# An antibody Fv against a Synechococcus S1 motif protein

The binder covers a surface of strands and loops on an S1 motif domain-containing protein from an unclassified Synechococcus. This surface combines an N-terminal stretch rich in arginine and lysine, a patch of aromatic side chains, and loops carrying glycine and aspartate.

Target sequence: MARKNRRKIRGTDGDDELIGTKKKNKLYGYDGDDVIDGGAGGKNKAWGGNGADTFVTRDSKGYLKIMDFEVGRDLIEFCGCASTRIEMRGDNAWILKGSTVKAVVVGVDESDLTMDFANGIIF

Starting Fv: VH: QVQLVQSGAEVKKPGASVKVSCKASGYNFASQDINWVRQAPGQGLEWMGWILHYARDIDYAQKVQGRVTMTADTSTSTAYMDLRSLRSDDTAVYYCARYNPSSSVFAIDVWGQGTTVTVSS VL: DIVMTQTPLSLSVTPGQPASISCKSSQSLVSESGYTSLYWYLQKPGQPPQLLIYEVSNRFSGVPDRFSGSGSGTDFTLKISRVEAEDVGIYYCMQLLEDPYTFGQGTKVEIK

In silico complex, binder last:
């Protein structure tokens, strides 16, 4: 089980599930295939680390800033809702549901991402 | 075997800078934090900050913020701590130490041998 | 900042006798996950610190069972059931709950 220090949530070198608090968190997966969920309310930063990581978006006020997304390895889970789109802002891919930001994928172009609405994943 | 090997002792004058290196071996350097801790002569331990190179995420202790830069080079598995505008009260042994995220540890577990920095006019 | 206060600052112990070191934190070290981020280190003369006890009471690999940790919340204790010559050095408690990570002042243990 990940350690939830007040602002930092740290996984292990194995497969972990990291769940944020109601506060702004930094979530560190380290090694292993991790599931990273920013939790209920913060503007969170997440690093999957090595491995095939899954970043979970939520229907909440906060969002997940994915700092190290690995195209072809990592996944983003979303609702599969047709209102979801990817929008480039600077060098970052912004994942939006209507006017609400659900995730920001740092340094990844939208042309490198594929939305699978049926399975609710972006890869 | 996990090991952190630091650069040699330094003698500096007030106002100069020092850059201490910390070479890691025996583990995946890029995926684990390096902490820097110093110890003035006859005094206790003082945390200076940490770096996780993979995350490019760094936190400095407020007491040294503005004068310290921590970097890492994953191609050589080496962390660096650069302390500028040196004062006599920066005389200390400087340690690097790794945070082990193993599910059975969750601790700063391996320390370098230390680097003595002496600041004198 | 979380202040860590150790008592005593110095101990002189007859070989084979017990030693006890207190560490008090200025605020609870219990994380939101229920773990307590309190650690004990030994710094032998001329050596870097070495980990003894992690998360209050767990002995690190290779640490003899004469070392034990206990406590909760803000009050913690390290005990050495029978002090040996190799136990000489300075003992530090340390918190890893929040930045800046802080150490106690140290307790010097000597053999008399």
């Amino acid at each position: 089980m990940a350690r939830k220090n007040r602002r930092k949530i740290r996984g292990t070198d194995g497969d972990d599930e990291l769940i944020g608090t109601k506060k702004k968190n930094k979530l560190y997966g380290y090694d292993g295939d991790d599931v990273i969920d920013g939790g209920a309310g913060g503007k969170n930063k997440a690093w999957g680390g090595n491995g095939a990581d899954t970043f979970v978006t939520r229907d909440s006020k906060g969002y997940l800033k994915i700092m190290d997304f690995e195209v072809g390895r990592d996944l983003i889970e979303f609702c599969g809702c047709a209102s979801t789109r990817i929008e480039m802002r600077g060098d970052n891919a912004w994942i939006l549901k209507g006017s609400t930001v659900k995730a920001v994928v740092v340094g990844v172009d939208e042309s490198d991402l594929t939305m699978d609405f049926a399975n609710g994943i972006i890869f | 075997q996990v090991q952190l090997v630091q650069s040699g002792a330094e003698v500096k004058k007030p106002g100069a800078s020092v850059k201490v290196s910390c070479k890691a071996s025996g583990y995946n350097f890029a995926s684990q934090d390096i902490n820097w801790v110093r110890q003035a002569p006859g005094q206790g331990l003082e945390w200076m900050g940490w770096i996780l190179h993979y995350a490019r995420d760094i936190d400095y202790a407020q007491k040294v913020q503005g004068r310290v830069t921590m970097t890492a080079d994953t191609s050589t598995s080496t962390a660096y701590m650069d302390l500028r505008s040196l004062r006599s009260d920066d005389t200390a042994v400087y340690y690097c130490a790794r945070y082990n995220p193993s599910s059975s540890v969750f601790a700063i577990d391996v320390w370098g041998q230390g680097t003595t920095v002496t600041v004198s006019s | 900042d979380i202040v860590m206060t150790q008592t005593p600052l110095s101990l002189s112990v007859t070989p084979g006798q017990p030693a006890s070191i207190s560490c008090k934190s200025s605020q609870s070290l219990v994380s939101e996950s229920g773990y307590t981020s309190l650690y004990w280190y030994l710094q032998k003369p001329g050596q870097p610190p070495q980990l003894l006890i992690y998360e209050v009471s767990n002995r690190f690999s290779g640490v003899p069972d004469r070392f034990s940790g206990s406590g909760s919340g803000t009050d913690f204790t390290l005990k050495i059931s029978r002090v040996e010559a190799e136990d000489v050095g300075i003992y530090y408690c340390m918190q890893l709950l929040e930045d800046p990570y802080t150490f106690g002042q140290g307790t010097k243990v000597e053999i008399k």

HC and LC mark residues of the binder's heavy and light chains, and numbering runs sequentially along each chain, without an antibody numbering scheme. All structures and binding effects here are computed, and experiments would be needed to confirm them. Each variant is compared with the parent sequence, the best design up to that point.

## Variant 1

Q: In CDR-H1, HC Asn28 only grazes target Asp31 and Asn50, and HC Gln32 has no lasting contact. What does HC Asn28Thr/Gln32Arg do?

A: The ranking is essentially unchanged, and the parent sequence stays. HC Arg32 forms salt bridges with target Asp13 and Asp31, while HC Thr28 holds no contact. The contacts do not explain why the added charge pairs bring no net gain.

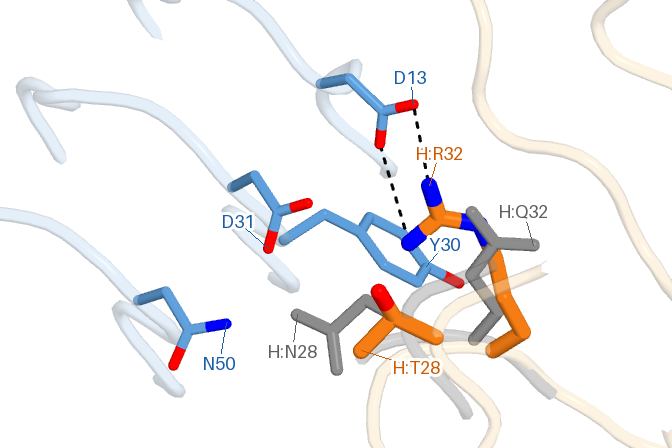
HC Asn28Thr/Gln32Arg, with old side chains in gray, new ones in orange, and target Asp13, Tyr30, Asp31 and Asn50 in blue. Here and below, any dashes link polar atoms that lie close in one sampled model; a bond that most other predictions lack is treated as absent in the text.

## Variant 2

Q: HC Asp33 in CDR-H1 makes a salt bridge with target Arg10 and a hydrogen bond to Tyr30. HC Pro101 in CDR-H3 rests against target Thr12 and Tyr30. How does HC Asp33Ser/Pro101Val fare?

A: It ranks far lower and is dropped. No reliable bound arrangement emerges. Losing the charge or the proline's backbone constraint could be responsible, but this pair cannot separate the two.

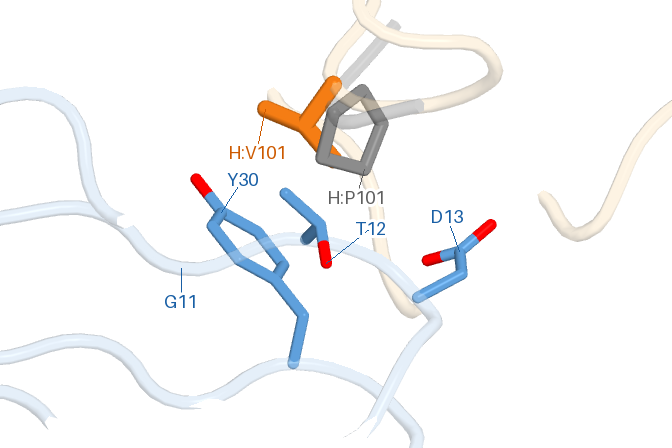
HC Pro101Val beside target Gly11, Thr12, Asp13 and Tyr30.

## Variant 3

Q: HC Phe106 in CDR-H3 lies against target Arg3 and Thr12. What follows from HC Phe106Trp?

A: The modelled interface improves, and the mutation joins the parent sequence. HC Trp106 still touches target Thr12 and adds a hydrogen bond to the backbone of Gly11. The likely advantage is the indole NH, a donor that phenylalanine lacks.

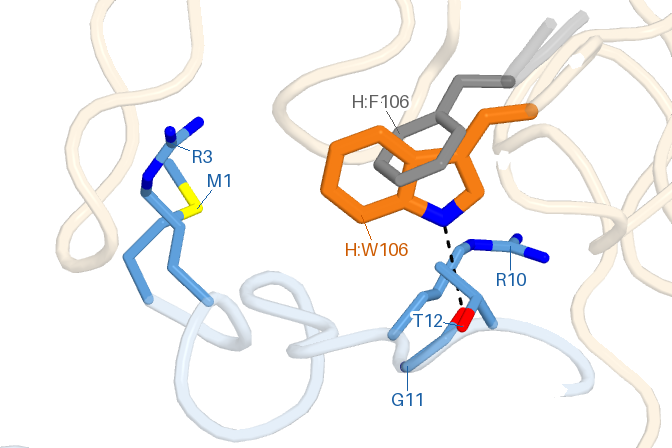
HC Phe106Trp with target Arg3, Arg10, Gly11 and Thr12.

## Variant 4

Q: HC Asp33 engages target Arg10 and Tyr30, and HC Ser103 in CDR-H3 sits against target Thr12. Where does HC Asp33Val/Ser103His rank?

A: It is a much poorer predicted binder and is discarded. Its placement on the target is uncertain. Valine cannot supply aspartate's polar bonds, and histidine may crowd the target loop. Both variants that remove HC Asp33 fall steeply, though each carries a second mutation.

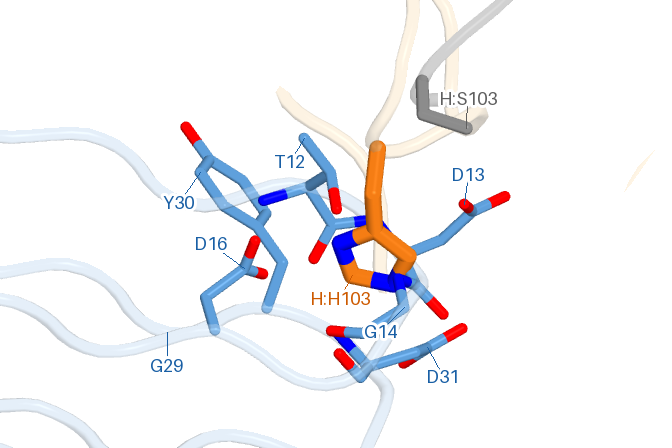
HC Ser103His, laid onto the parent's pose, near target Thr12, Asp13, Tyr30 and Asp31.

## Variant 5

Q: HC Asp59 in CDR-H2 pairs with target Lys8 and Lys26, while LC Tyr101 in CDR-L3 hydrogen-bonds to target Arg10. What is the effect of HC Asp59Ala/LC Tyr101Lys?

A: The variant ranks lower, so neither mutation is kept. Its contacts cannot be assigned with confidence. Removing an acid and adding a base plausibly suits this positively charged surface poorly.

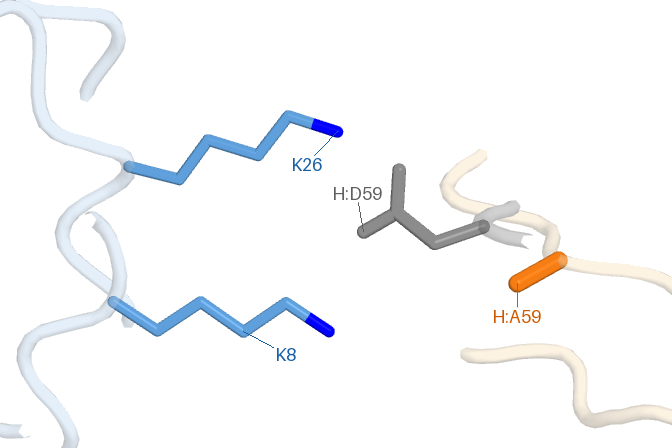
HC Asp59Ala with target Lys8 and Lys26.

## Variant 6

Q: HC Asp59Thr/LC Tyr101Trp replaces the same partners of target Lys8, Lys26 and Arg10 with uncharged residues. How does it compare?

A: This too is a poorer predicted binder, without a dependable bound model, and the parent stands. The lost HC Asp59 charge is a possible shared cause, but so is the loss of the LC Tyr101 hydroxyl.

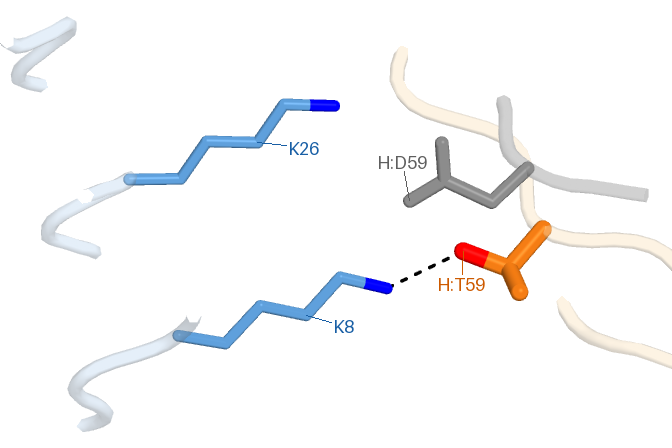
HC Asp59Thr with target Lys8 and Lys26.

## Variant 7

Q: HC Tyr99 in CDR-H3 leans on target Arg10 and Tyr30. What happens when HC Tyr99Phe removes its hydroxyl?

A: The variant ranks higher and becomes the parent sequence. The ring keeps both partners. Elsewhere, HC Ser103 gains a backbone hydrogen bond to target Asp13 and HC Trp106 meets target Arg10, while LC Glu98 loses a salt bridge to target Arg7. Without the hydroxyl, CDR-H3 may settle more comfortably against the target.

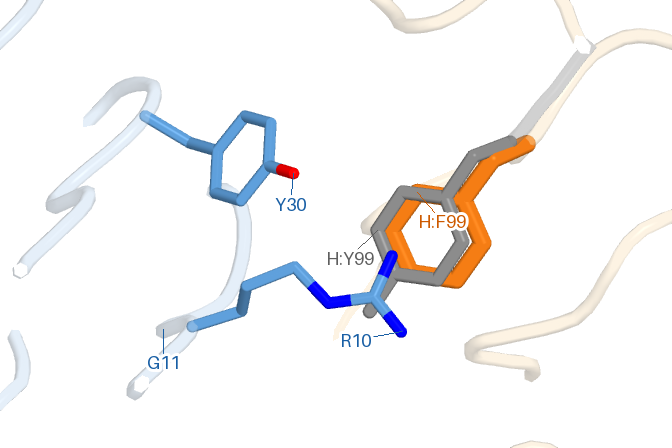
HC Tyr99Phe among target Arg10, Gly11 and Tyr30.

## Variant 8

Q: HC Ser102 in CDR-H3 makes only glancing contact with target Thr12 and Asp13. What does HC Ser102Phe bring?

A: The modelled interface deteriorates, and serine stays. The new ring lies against target Asp13, where it may shield the carboxylate from water without offering a hydrogen bond in return. An added contact need not be a favorable one.

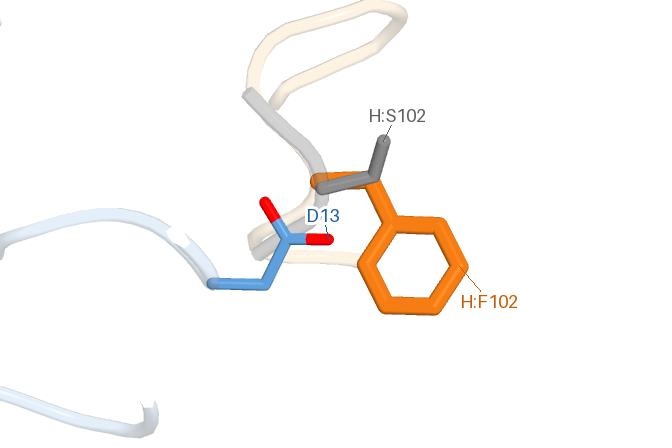
HC Ser102Phe next to target Asp13.

## Variant 9

Q: HC Pro101 touches target Thr12 and Tyr30, and its backbone now hydrogen-bonds to that of target Asp13. How does HC Pro101Glu fare?

A: It ranks far lower and is set aside, with no convincing bound arrangement. Proline probably helps shape the loop, whereas glutamate adds flexibility and a negative charge near target Asp13. A need for that shape would also fit variant 2.

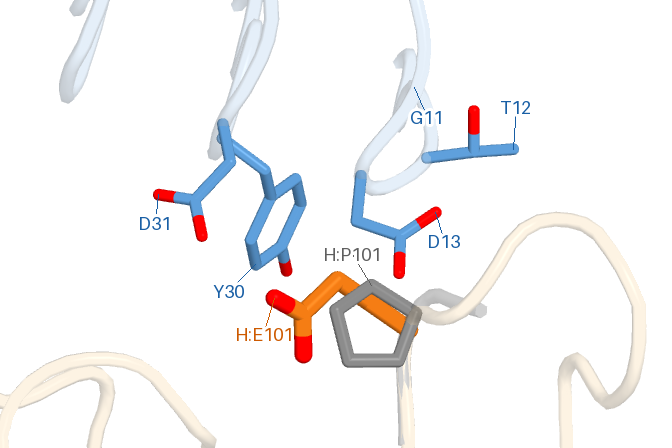
HC Pro101Glu with target Thr12, Asp13, Tyr30 and Asp31.

## Variant 10

Q: LC Ser31 in CDR-L1 has no persistent partner, and LC Leu96 in CDR-L3 just brushes target Arg10. What comes of LC Ser31Phe/Leu96Met?

A: The result is a better predicted binder, and both mutations carry forward. LC Phe31 lies against target Arg3 and Lys4, and LC Met96 makes a backbone hydrogen bond to target Arg10. HC Trp106 also reaches target Arg3, and LC Glu32 gains packing and a backbone hydrogen bond with target Lys4. The new ring may steady the target's N-terminus by covering the hydrocarbon parts of its basic side chains, although either mutation could contribute.

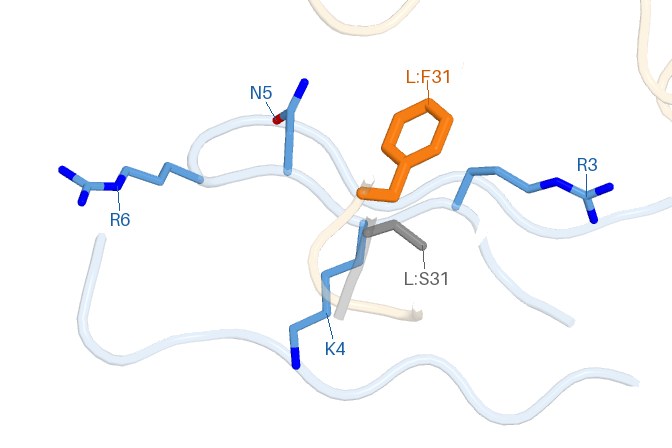
LC Ser31Phe beside target Arg3, Lys4, Asn5 and Arg6.

## Variant 11

Q: HC Phe99 now rests on target Tyr30 alone. What does restoring the hydroxyl with HC Phe99Tyr do in this parent?

A: The variant ranks lower, so phenylalanine remains. Tyrosine touches target Arg10 as well as Tyr30, and HC Trp106 gains target Thr12. However, HC Ser103 loses its backbone bond to target Asp13, and HC Trp106 and LC Phe31 both leave target Arg3. As in variant 7, the hydroxyl appears to disturb neighboring contacts.

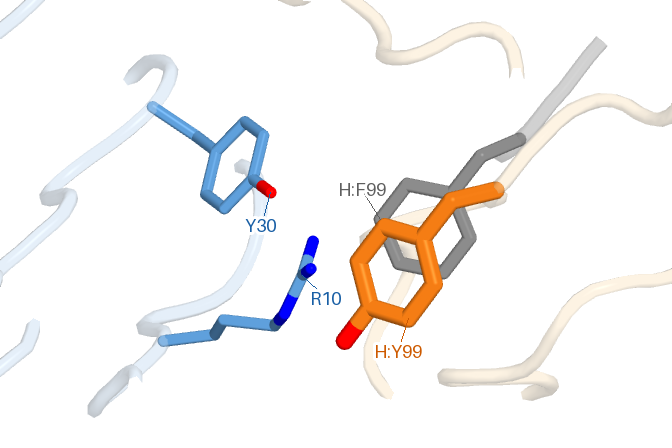
HC Phe99Tyr with target Arg10 and Tyr30.

## Variant 12

Q: HC Trp50 in CDR-H2 covers target Lys8 and Tyr28, and LC Phe31 covers target Arg3 and Lys4. Where does HC Trp50Glu/LC Phe31Met land?

A: It ranks about level with the parent sequence, which is retained. HC Glu50 forms salt bridges with target Lys8 and Arg10, while LC Met31 finds no stable partner. Several other contacts lapse, including that of HC Leu52 with target Tyr30. New charge pairing may offset lost packing.

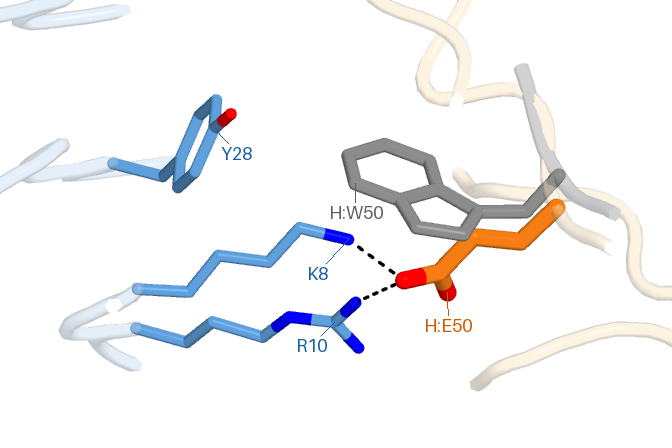
HC Trp50Glu with target Lys8, Arg10 and Tyr28.

## Variant 13

Q: HC Asp57 in CDR-H2 sits among target Lys26, Tyr28 and Trp47, with a salt bridge to the lysine and a hydrogen bond to the tyrosine. LC Phe31 contacts target Arg3 and Lys4. What about HC Asp57Leu/LC Phe31Asp?

A: The modelled interface deteriorates sharply, and the pair is rejected. HC Leu57 still touches target Tyr28 and Trp47 but makes neither polar bond. LC Asp31 holds no contact despite the basic residues nearby. Both losses probably matter.

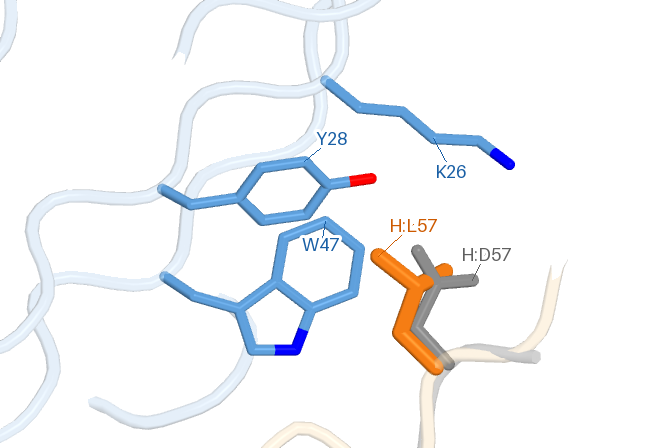
HC Asp57Leu among target Lys26, Tyr28 and Trp47.

## Variant 14

Q: HC Trp106 lies against target Arg3 and Arg10 and bonds to the backbone of Gly11. How does HC Trp106Glu compare?

A: Predicted binding is far poorer, and tryptophan stays. The variant cannot be placed reliably on the target. An acid might pair with the arginines, but it apparently cannot replace the broad ring and its hydrogen-bond donor.

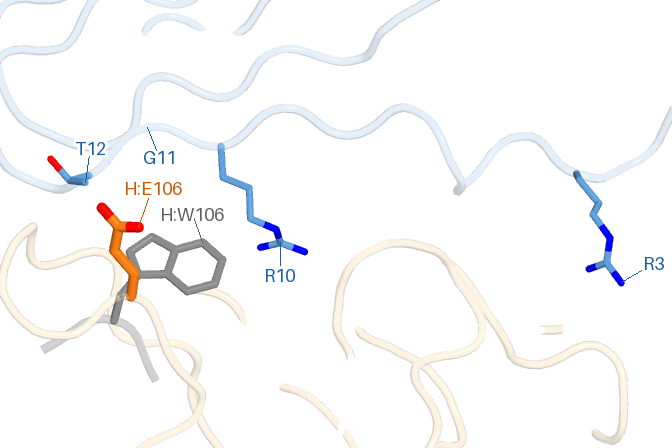
HC Trp106Glu with target Arg3, Arg10, Gly11 and Thr12.

## Variant 15

Q: Neither HC Gln32 in CDR-H1 nor HC His53 in CDR-H2 keeps in contact with the target. What does HC Gln32Arg/His53Ala change?

A: The variant ranks higher, and both mutations enter the parent sequence. HC Arg32 forms a salt bridge with target Asp31, while HC Ala53 has no lasting partner. HC Ser103 gains a hydrogen bond to target Asp13, and HC Asp59 loses its bridge to target Lys8. The new charge pair may help, but the same arginine brings no net gain in variant 1, so the accompanying mutation or the changed parent may matter too.

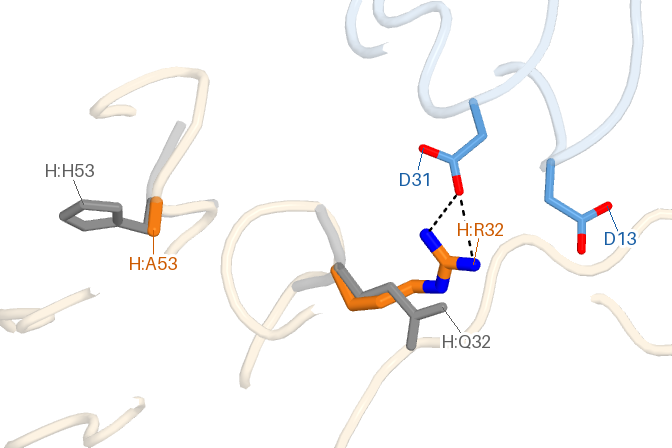
HC Gln32Arg/His53Ala with target Asp13 and Asp31.

## Variant 16

Q: HC Arg32 pairs with target Asp31, and LC Phe31 rests on target Arg3 and Lys4. What results from HC Arg32His/LC Phe31Glu?

A: It is a poorer predicted binder and is not adopted. Neither new residue holds a contact, and HC Ser103, LC Glu32 and LC Met96 lose hydrogen bonds. These losses seem to outweigh the regained contacts of HC Asp33 with target Arg10 and HC Trp50 with target Lys8.

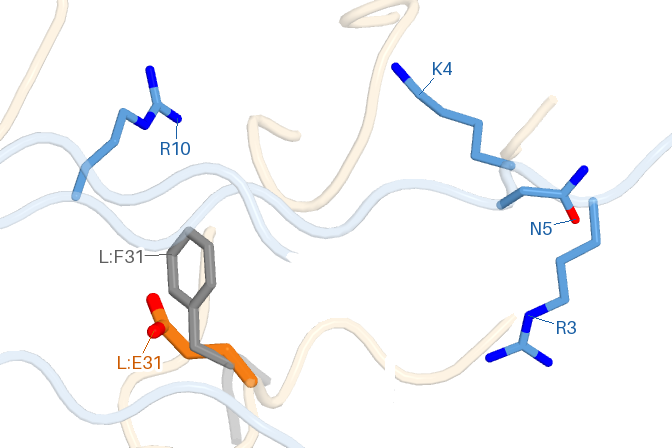
LC Phe31Glu near target Arg3, Lys4, Asn5 and Arg10.

## Variant 17

Q: HC Asp57 has a salt bridge to target Lys26, a hydrogen bond to Tyr28 and contact with Trp47. What does the similarly sized HC Asp57Asn do?

A: The modelled interface deteriorates, and aspartate is kept. Asparagine hydrogen-bonds to target Lys26 and Tyr28 and rests against the latter, but the salt bridge and the Trp47 contact disappear. Together with variant 13, this suggests that the charge itself matters.

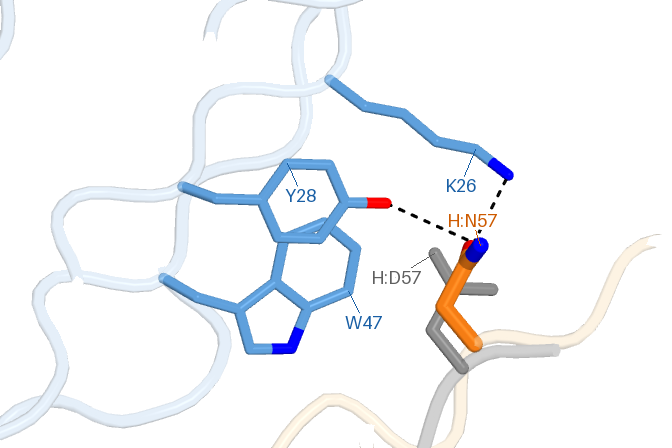
HC Asp57Asn among target Lys26, Tyr28 and Trp47.

## The final design

Variant 15 is the best overall, a far better predicted binder than the start, with a confidently modelled interface. It carries HC Gln32Arg/His53Ala/Tyr99Phe/Phe106Trp and LC Ser31Phe/Leu96Met.

Final Fv: VH: QVQLVQSGAEVKKPGASVKVSCKASGYNFASRDINWVRQAPGQGLEWMGWILAYARDIDYAQKVQGRVTMTADTSTSTAYMDLRSLRSDDTAVYYCARFNPSSSVWAIDVWGQGTTVTVSS VL: DIVMTQTPLSLSVTPGQPASISCKSSQSLVFESGYTSLYWYLQKPGQPPQLLIYEVSNRFSGVPDRFSGSGSGTDFTLKISRVEAEDVGIYYCMQMLEDPYTFGQGTKVEIK

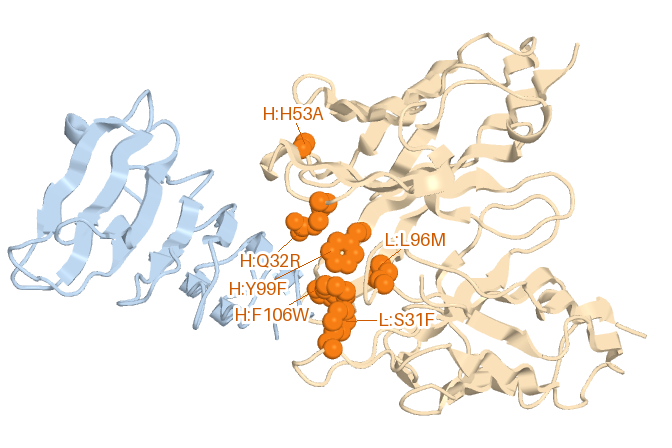
The whole final complex, with the target in pale blue, the binder in pale orange and the side chains that differ from the start as orange spheres.

## What this target wants

The predictions most clearly favor a CDR-H3 fitted to target Arg10 through Asp13 and to Tyr30: rigid HC Pro101, hydroxyl-free HC Phe99, small HC Ser102, and HC Trp106 with its broad ring and hydrogen-bond donor. They also favor the negative charge of HC Asp57 opposite target Lys26.

Paired mutations give less direct support to acidic HC Asp33 near target Tyr30, small polar HC Ser103 at target Asp13, basic HC Arg32 facing target Asp31, aromatic LC Phe31 on target Arg3 and Lys4, and LC Met96 and LC Tyr101 at target Arg10.

The predictions argue against a bulky ring beside target Asp13, against neutralizing HC Asp57, and against trading HC Pro101, HC Trp106 or probably LC Phe31 for an acid. Although much of this surface is basic, the favored designs meet it with aromatic packing as well as with opposite charges.